Designing a minibinder against a Bacteroidota cupin

A protein surface built from strands and loops poses a mixed chemical problem. Its exposed backbone and charged groups are already satisfied by water, so a binder must offer them good partners while also fitting closely over the nonpolar side chains between them. Here that surface belongs to a cupin domain-containing protein from Bacteroidota, possibly a single domain of it, and the binder has 64 residues. Every structure and outcome below is a computed prediction, untested by experiment.

Target sequence: MRCSFIHHGFCSHYVLCLYVTFEPGARSHWHSHPGGQMLLAIGGIGYYQERGKSIQILQKGDVVKCPPNVPHWHGASPAVAFMQVVITPNTATGRVTWMKPVTDMECANVKK

Starting binder: RKINKEKLARIIEDVIEEAKAMAQDDEDIEVRVREEGDYIIIEVEVGKEKPVRITAYVPKSFLQ

Predicted complex (target, then binder):
Amino acid sequence: MRCSFIHHGFCSHYVLCLYVTFEPGARSHWHSHPGGQMLLAIGGIGYYQERGKSIQILQKGDVVKCPPNVPHWHGASPAVAFMQVVITPNTATGRVTWMKPVTDMECANVKK
Amino acid sequence: RKINKEKLARIIEDVIEEAKAMAQDDEDIEVRVREEGDYIIIEVEVGKEKPVRITAYVPKSFLQ
């Protein structure tokens, strides 16, 4: 499967479309995107959490739309890899803002 | 026709920054850039023990 960049305009704006594979137990930092982000789960078992909300478990066919500037993280479950396509607008307002690593305690706080 | 190297460099930087956010451990970063047909393929792997792999396919037409 291939994921392409999408360019809008000649000078300042385009959309990143990235194929991302998390090995089992791998996970991102807490981070945010000024233009928001869409996550399309294409395989495996993933976790997604917005700051202040519970962890969502993602499987093939699930879609998440993360609002602009909302801190979140995503990654694979402890035993099963997670494959996703992410669509990230790269606006003039800046790139991804990454924050602190997700702790083992935060990741283990999956309800059921 | 020549690829716009400044556009490509900017895209590579953006993919790397996204990849760093996608990994818990960003000390081991490996970047590969190659051509395949009508695409430039950017592959980034971050992390040693539990890596995250990111692939971008950039159509050469976007880089004219």
């Amino acid at each position: 499967m291939r994921c392409s960049f999408i360019h809008h305009g000649f000078c300042s704006h385009y959309v990143l479309c990235l194929y991302v594979t998390f090995e089992p137990g791998a996970r991102s930092h807490w981070h945010s995107h000024p233009g928001g982000q869409m996550l399309l789960a294409i395989g495996g078992i993933g976790y997604y959490q917005e700051r202040g909300k519970s962890i969502q478990i993602l499987q093939k066919g699930d879609v998440v739309k993360c609002p602009p500037n909302v801190p979140h993280w995503h990654g694979a479950s402890p035993a099963v890899a997670f494959m996703q396509v992410v669509i990230t607008p790269n606006t003039a307002t800046g790139r991804v803002t990454w924050m602190k690593p997700v702790t083992d305690m935060e990741c283990a706080n999956v309800k059921k | 026709r020549k690829i716009n190297k400044e556009k490509l460099a900017r895209i590579i930087e953006d993919v790397i920054e996204e990849a760093k956010a996608m990994a818990q451990d960003d000390e081991d970063i490996e970047v590969r850039v190659r051509e395949e047909g009508d695409y430039i393929i950017i592959e980034v792997e971050v992390g040693k023990e539990k890596p995250v792999r990111i692939t971008a396919y950039v159509p050469k037409s976007f880089l004219q």

The starting binder lays its first helix across target L18, H31 and W98, and pairs its third strand with the target backbone at Y19 and T21. Each trial makes several replacements in the working design, the best binder so far, so the part played by any one of them can only be inferred. Replacements are always in the binder.

Trial 1. What is your verdict on E13R, A21I and R53H: tighter, looser or the same predicted binding?

Result: Tighter, by prediction. In the helix, I21 touches target H31, V96 and W98 just as alanine did, but its larger branched side chain probably fills the space better. R13 gives up the salt bridge to target R95, and binder E17 forms one instead. On the strand, H53 keeps the backbone bond to target T21 and exchanges a salt bridge with target E23 for a hydrogen bond. All three replacements enter the working design.

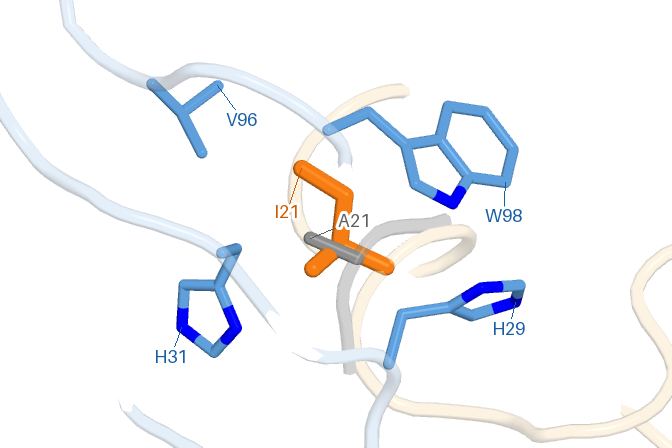
A21I beside target H29, H31, V96 and W98, with the old side chain gray, the new one orange and the target's residues blue. These views use one predicted model apiece and draw its polar contacts as dashes; some don't hold up in repeat predictions, and the text doesn't count them.

Trial 2. Is the binder predicted to bind better with R10E, D14H and K50D?

Result: No, far worse in the prediction, which finds no reliable placement for it. In the working design, helix residue D14 hydrogen-bonds to target Y14 and pairs with the positive charge of target R95, something histidine cannot do in the same way. R10 only grazes target Y14, and loop residue K50 lies against target G25 and A26. Losing the aspartate is a plausible cause. The working design stands.

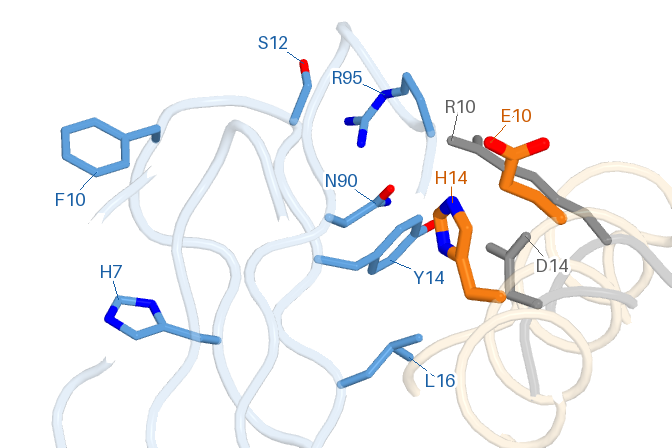
D14H and R10E near target Y14, N90 and R95.

Trial 3. Could E17R, V52Y and F62M cost the binder some of its predicted grip?

Result: Yes, the modelled grip loosens. R17 puts a positive charge where glutamate paired with target R95, and finds no lasting partner. Y52 reaches beyond target F22 to A26, R27 and S28, while M62 loses phenylalanine's contact with target Y14. The binder shifts, and its D14 also leaves R95. The tyrosine's wider reach does not make up for the losses, and the set is dropped.

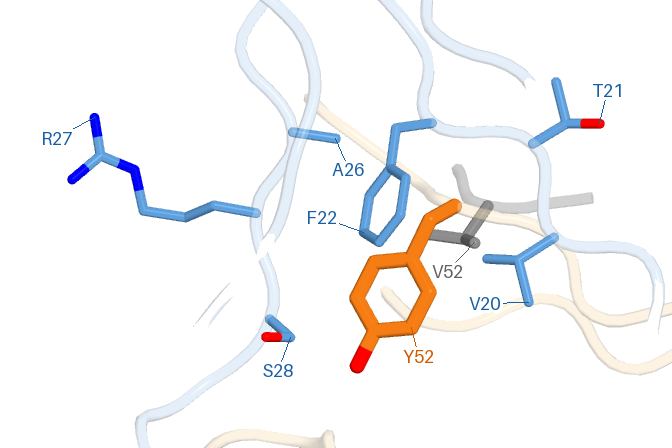
V52Y with target F22, A26, R27 and S28.

Trial 4. With Q24D, K50V and V52Q, is predicted binding tighter, looser or the same?

Result: Much looser by prediction, with no dependable bound structure. Binder Q24 lay along target R27 and bonded to its backbone, K50 rested on target G25 and A26, and V52 met target F22. A polar glutamine probably suits that aromatic ring less well than valine, and the shorter side chains at 24 and 50 may cover their loop partners poorly. None is kept.

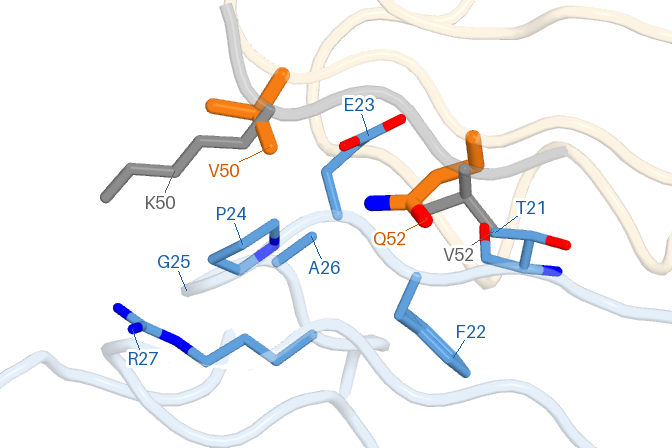
V52Q and K50V near target F22, G25 and A26.

Trial 5. Do D14E, K50E and A56V improve predicted binding?

Result: No, it is predicted to be far worse. E14 keeps the charge and the hydrogen bond to target Y14, yet loses target R95, as does binder E17. This suggests that side-chain length matters here as well as charge. E50 still touches target G25 and A26. V56 presses more fully on target L18, but binder V15 loses that same leucine. The working design is unchanged.

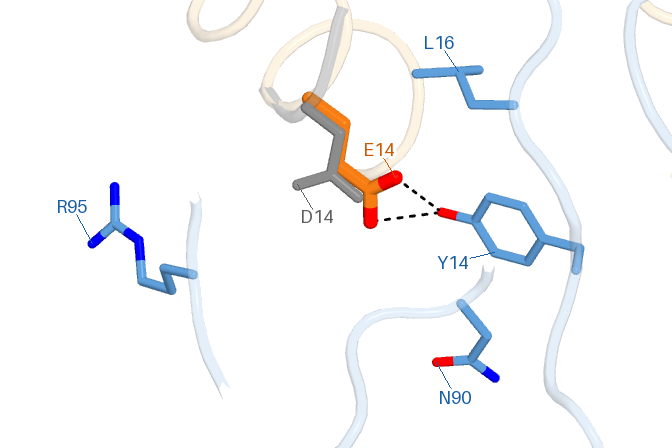
D14E among target Y14, L16, N90 and R95.

Trial 6. Might V15W, Q24T and H53L weaken the predicted hold?

Result: Yes, the computed hold weakens greatly, and the binder's position is uncertain. V15 sat against target L18, where a tryptophan may be too bulky. Threonine lacks the reach of Q24 along target R27, and leucine cannot make the side-chain hydrogen bond from H53 to target E23. All three are set aside.

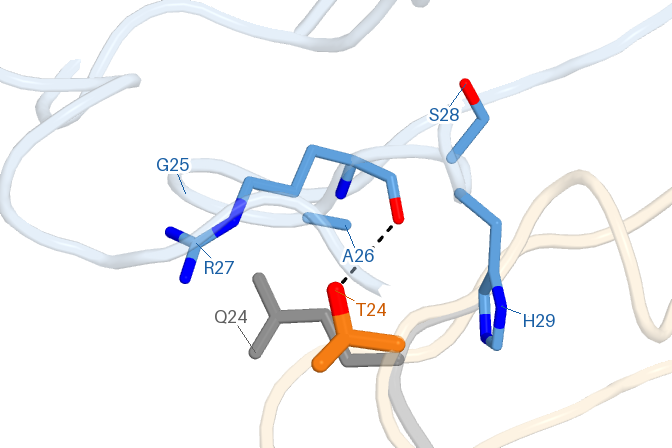
Q24T beside target A26, R27, S28 and H29.

Trial 7. How do you judge R10H, K20Y and Q24F: tighter, looser or the same in the model?

Result: Far looser in the model. Helix residues R10 and K20 only brushed the target, and their replacements make no lasting contact. F24 moves onto target H29, giving up both the backbone bond and the packing with target R27. The binder shifts and its D14 loses target R95, so a change in this loop may disturb a distant anchor. The set is dropped.

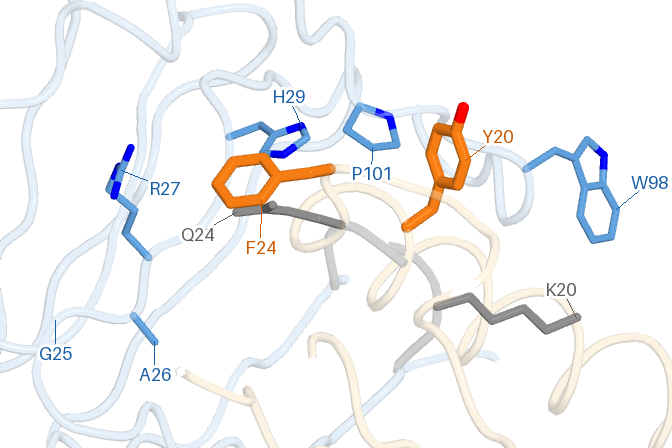
Q24F and K20Y near target R27, H29 and W98.

Trial 8. Is binding expected to be better with R10K, P51Y and V52F?

Result: No, it is expected to be much worse. K10 remains marginal. Y51 keeps the backbone bond to target E23 but packs against target A26 instead, and F52 adds target V20 to its contact with F22. Meanwhile binder V15 loses target L18, and binder D14 and E18 lose bonds to target R95. The new rings may gain their local contacts at the expense of the helix's seating. None is kept.

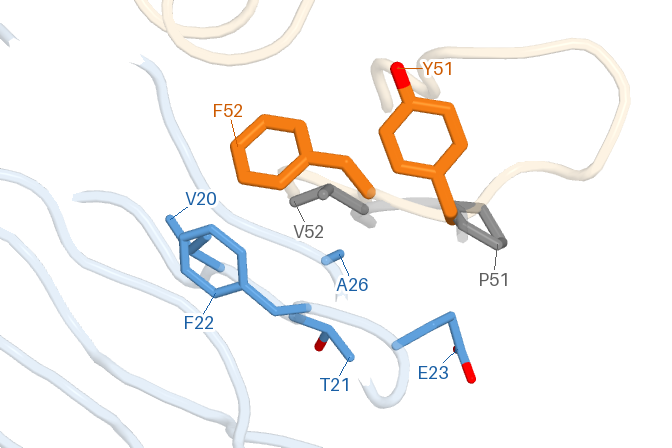
P51Y and V52F with target V20, F22, E23 and A26.

Trial 9. Could K20R, A23L and A56E loosen the predicted grip?

Result: Yes, the predicted grip loosens. R20 hardly reaches target W98, and L23 only preserves the backbone bond alanine made to target H29. E56 brings a charge against the nonpolar target F5 and L18, where it is probably costly to shield from water. Binder E17 and E18 also lose their salt bridges to target R95. The working design stands.

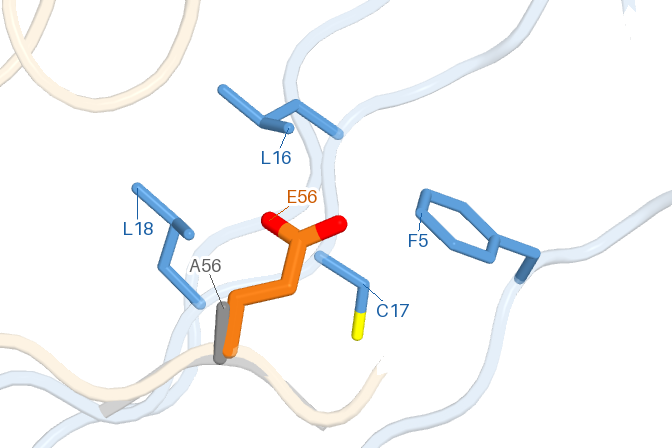
A56E beside target F5, L16 and L18.

Trial 10. What is the predicted verdict on E17G, D26E and A56P: tighter, looser or the same?

Result: Far looser, as predicted. Glycine at 17 removes the salt bridge to target R95 and the contact with target V96, and it tends to destabilize helices. In the loop, E26 touches target W98 as aspartate did. P56 meets target L18, but proline lacks a backbone NH and may distort the strand; the adjacent binder Y57 loses target Y19. The set is dropped.

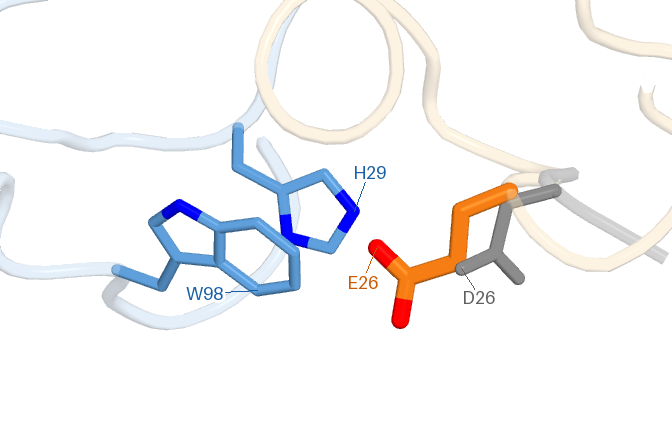
D26E near target H29 and W98.

Trial 11. Does the model expect better binding with I11A, M22L and P51R?

Result: Yes, better binding is expected. In the helix, A11 touches target F5, where isoleucine had no lasting partner. L22 keeps target F22 and exchanges H74 for V20, a nonpolar pairing that suits leucine. R51 retains its contacts with target E23 and adds a hydrogen bond involving the backbone, though no salt bridge appears. A few contacts go, including binder D26 with target W98. All three replacements join the working design.

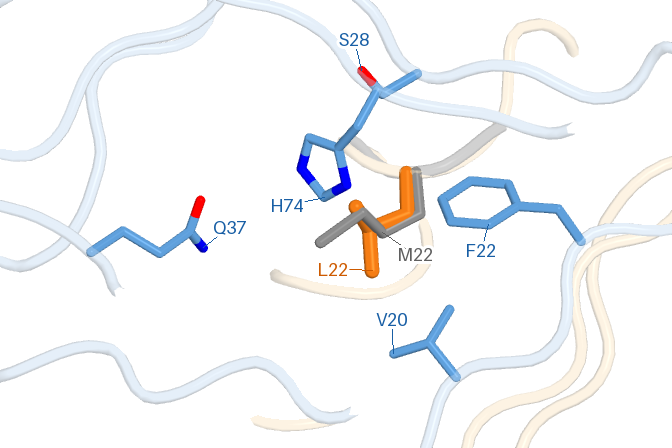
M22L among target V20, F22 and H74.

Trial 12. Could E17N, I21N and L22A cost the binder some of its modelled grip?

Result: Yes, a great deal of the modelled grip. Neutral N17 cannot form the salt bridge to target R95, and binder E18 loses its own. N21 gains a hydrogen bond to target H31 but loses V96, while A22 leaves target V20 and only grazes F22. The new polar bond seems a poor exchange for nonpolar packing and charge pairing. None is kept.

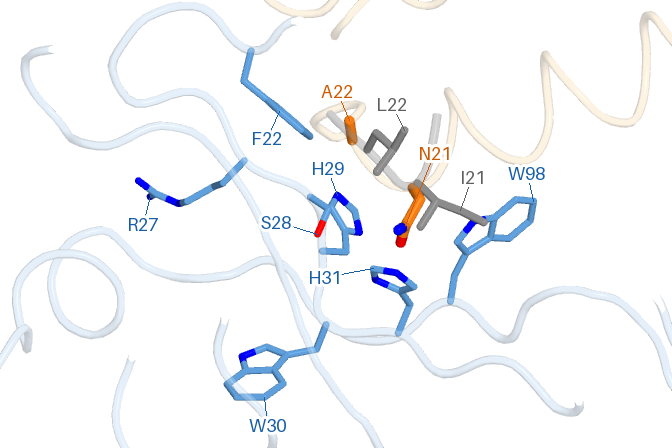
I21N and L22A with target F22, H29, H31 and W98.

Trial 13. With D14W, V15R and E18L, is the computed binding tighter, looser or the same?

Result: The computed binding is far looser, and no trustworthy complex emerges. Binder D14 and E18 both formed salt bridges with target R95, which tryptophan and leucine cannot do. Arginine also puts a charge where binder V15 met the ring of target F5. Each replacement plausibly mismatches its surroundings, and the working design stands.

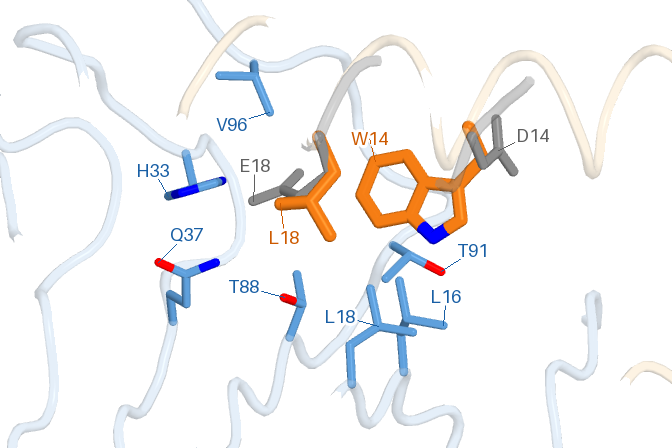
D14W and E18L near target L16, L18, H33 and Q37.

Trial 14. Is the binder predicted to do better with A11D, A23K and A56H?

Result: No, far worse in the prediction, which cannot settle on a placement. Binder A11 lay against target F5, an unpromising neighbor for aspartate. A56 lightly touched target S4 and L18, where histidine may not fit. A23 bonded to target H29 through its backbone, so the effect of lysine is harder to judge. The alanines stay.

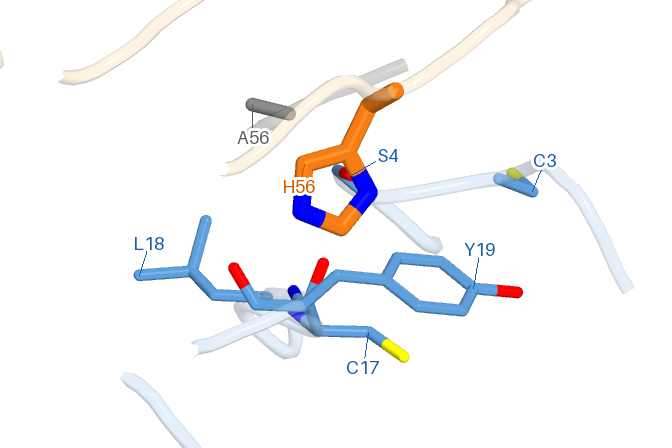
A56H near target S4, L18 and Y19, with the variant laid onto the earlier design's pose.

Trial 15. Might E17S, E49F and H53Y reduce the predicted grip?

Result: Yes, the predicted grip falls sharply. Serine is short and uncharged, and position 17 loses target R95. In the loop, F49 finds no partner where glutamate brushed target E23. Y53 keeps the backbone bond to target T21 and adds nothing. Binder Q24 also stops packing against target R27, and binder K50 leaves target G25 and A26. The set is dropped.

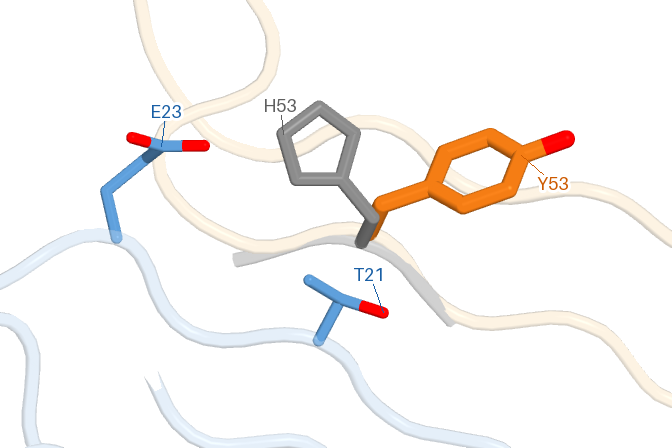
H53Y beside target T21 and E23.

Trial 16. What is your verdict on K20Y, R51Y and A56N: tighter, looser or the same predicted binding?

Result: Much looser, by prediction. Y20 gains target W98. Y51 gains target A26 but loses arginine's extra bond to E23, and binder K50 comes away from target G25 and A26. N56 puts a polar amide against target L18, which probably suits it poorly. The contacts do not fully explain so large a fall. None is kept.

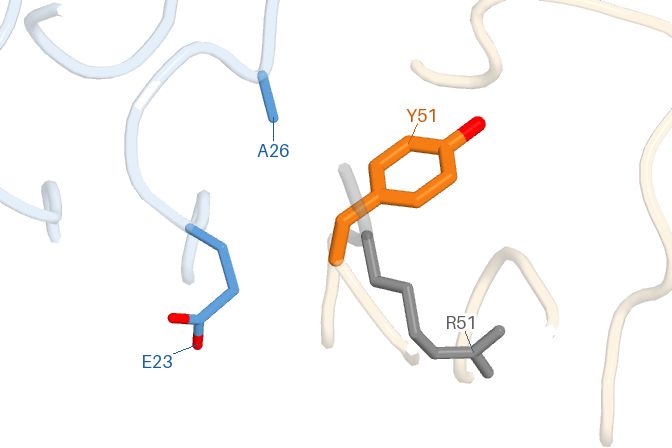
R51Y with target E23 and A26.

Trial 17. Do E36F, E49F and I54T give better predicted binding?

Result: No, predicted binding is worse. Neither F36, on the first strand, nor F49 holds onto the target. On the third strand, T54 keeps target L18 but loses V20. Threonine is branched like isoleucine but smaller and more polar, so poorer cover of this nonpolar patch is a likely cause. The working design stands.

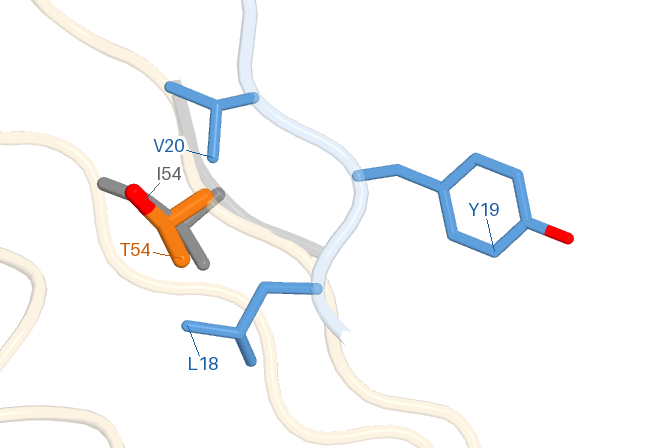
I54T beside target L18, Y19 and V20.

Trial 18. Could L22N, A23V and F62I weaken the expected hold?

Result: Yes, the expected hold weakens severely, leaving no reliable bound structure. Asparagine is near leucine in size, but its amide probably suits target V20 and F22 poorly. I62 removes the ring that lay against target F5 and H7, and branched V23 might disturb the loop's backbone bond to target H29. All three are set aside.

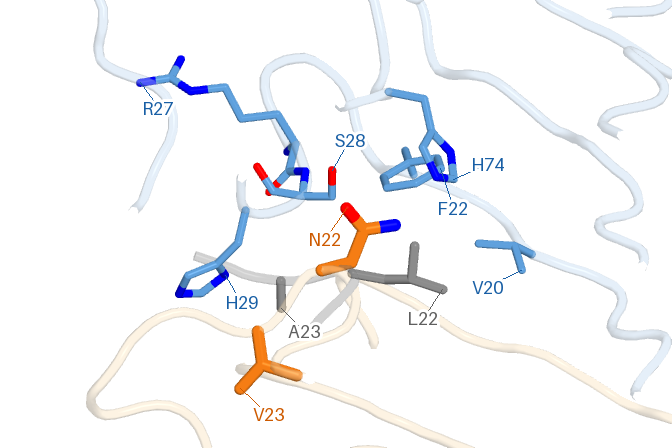
L22N and A23V near target V20, F22 and H29, with the variant laid onto the earlier design's pose.

Trial 19. With Y39D, I54G and Y57N, is modelled binding tighter, looser or the same?

Result: Far looser in the model. D39, on the second strand, loses target R2 despite their opposite charges. G54 only skims target L18 and V20. N57 loses tyrosine's packing with target R2 and Y19 and its backbone bonding to S4. The binder shifts, and its D14 and E18 lose their salt bridges to target R95. These large strand side chains probably help seat the whole binder, and they stay.

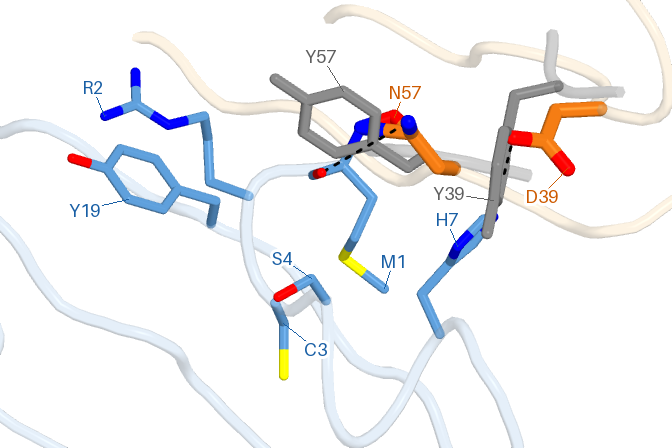
Y57N and Y39D near target R2, S4 and Y19.

The best design overall comes from trial 11 and carries I11A, E13R, A21I, M22L, P51R and R53H. It is predicted to bind far better than the starting binder, and its modelled interface is a confident one.

Final binder: RKINKEKLARAIRDVIEEAKILAQDDEDIEVRVREEGDYIIIEVEVGKEKRVHITAYVPKSFLQ

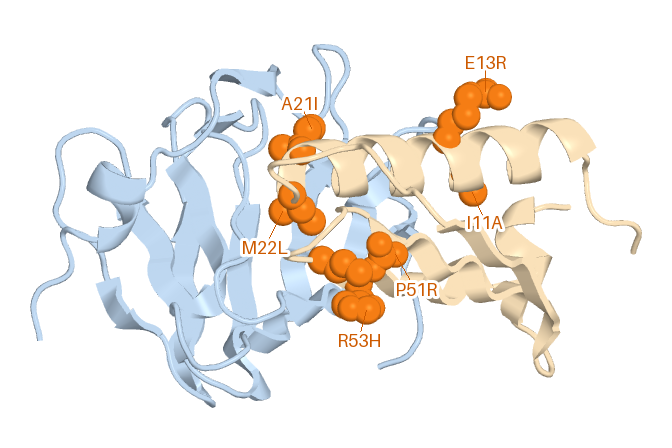
The whole final complex, with the target pale blue, the binder pale orange and side chains that differ from the start as orange spheres.

For this target, the predictions favor a helix with acidic D14, E17 and E18 gathered around target R95. The same helix needs fitted nonpolar side chains: small A11 and V15 against target F5, I21 against target H31, V96 and W98, and L22 against target V20 and F22. The following loop bonds through its backbone to target H29 and R27, with glutamine favored at binder position 24.

Along the other edge, the predictions favor backbone pairing from binder R51, H53, T55 and Y57 to target E23, T21, Y19 and S4. Branched nonpolar V52 and I54 cover target F22, L18 and V20, alanine is favored at 56, and aromatic Y39, Y57 and F62 meet the target's N-terminal stretch.

Although no replacement was tested alone, the predictions argue against removing the helix's acids, lengthening D14, putting polar or charged groups against the nonpolar patches, and introducing glycine or proline into the contacting helix and strand. They also discourage adding aromatic bulk simply to touch more of the target, since a local gain often comes with a loss elsewhere.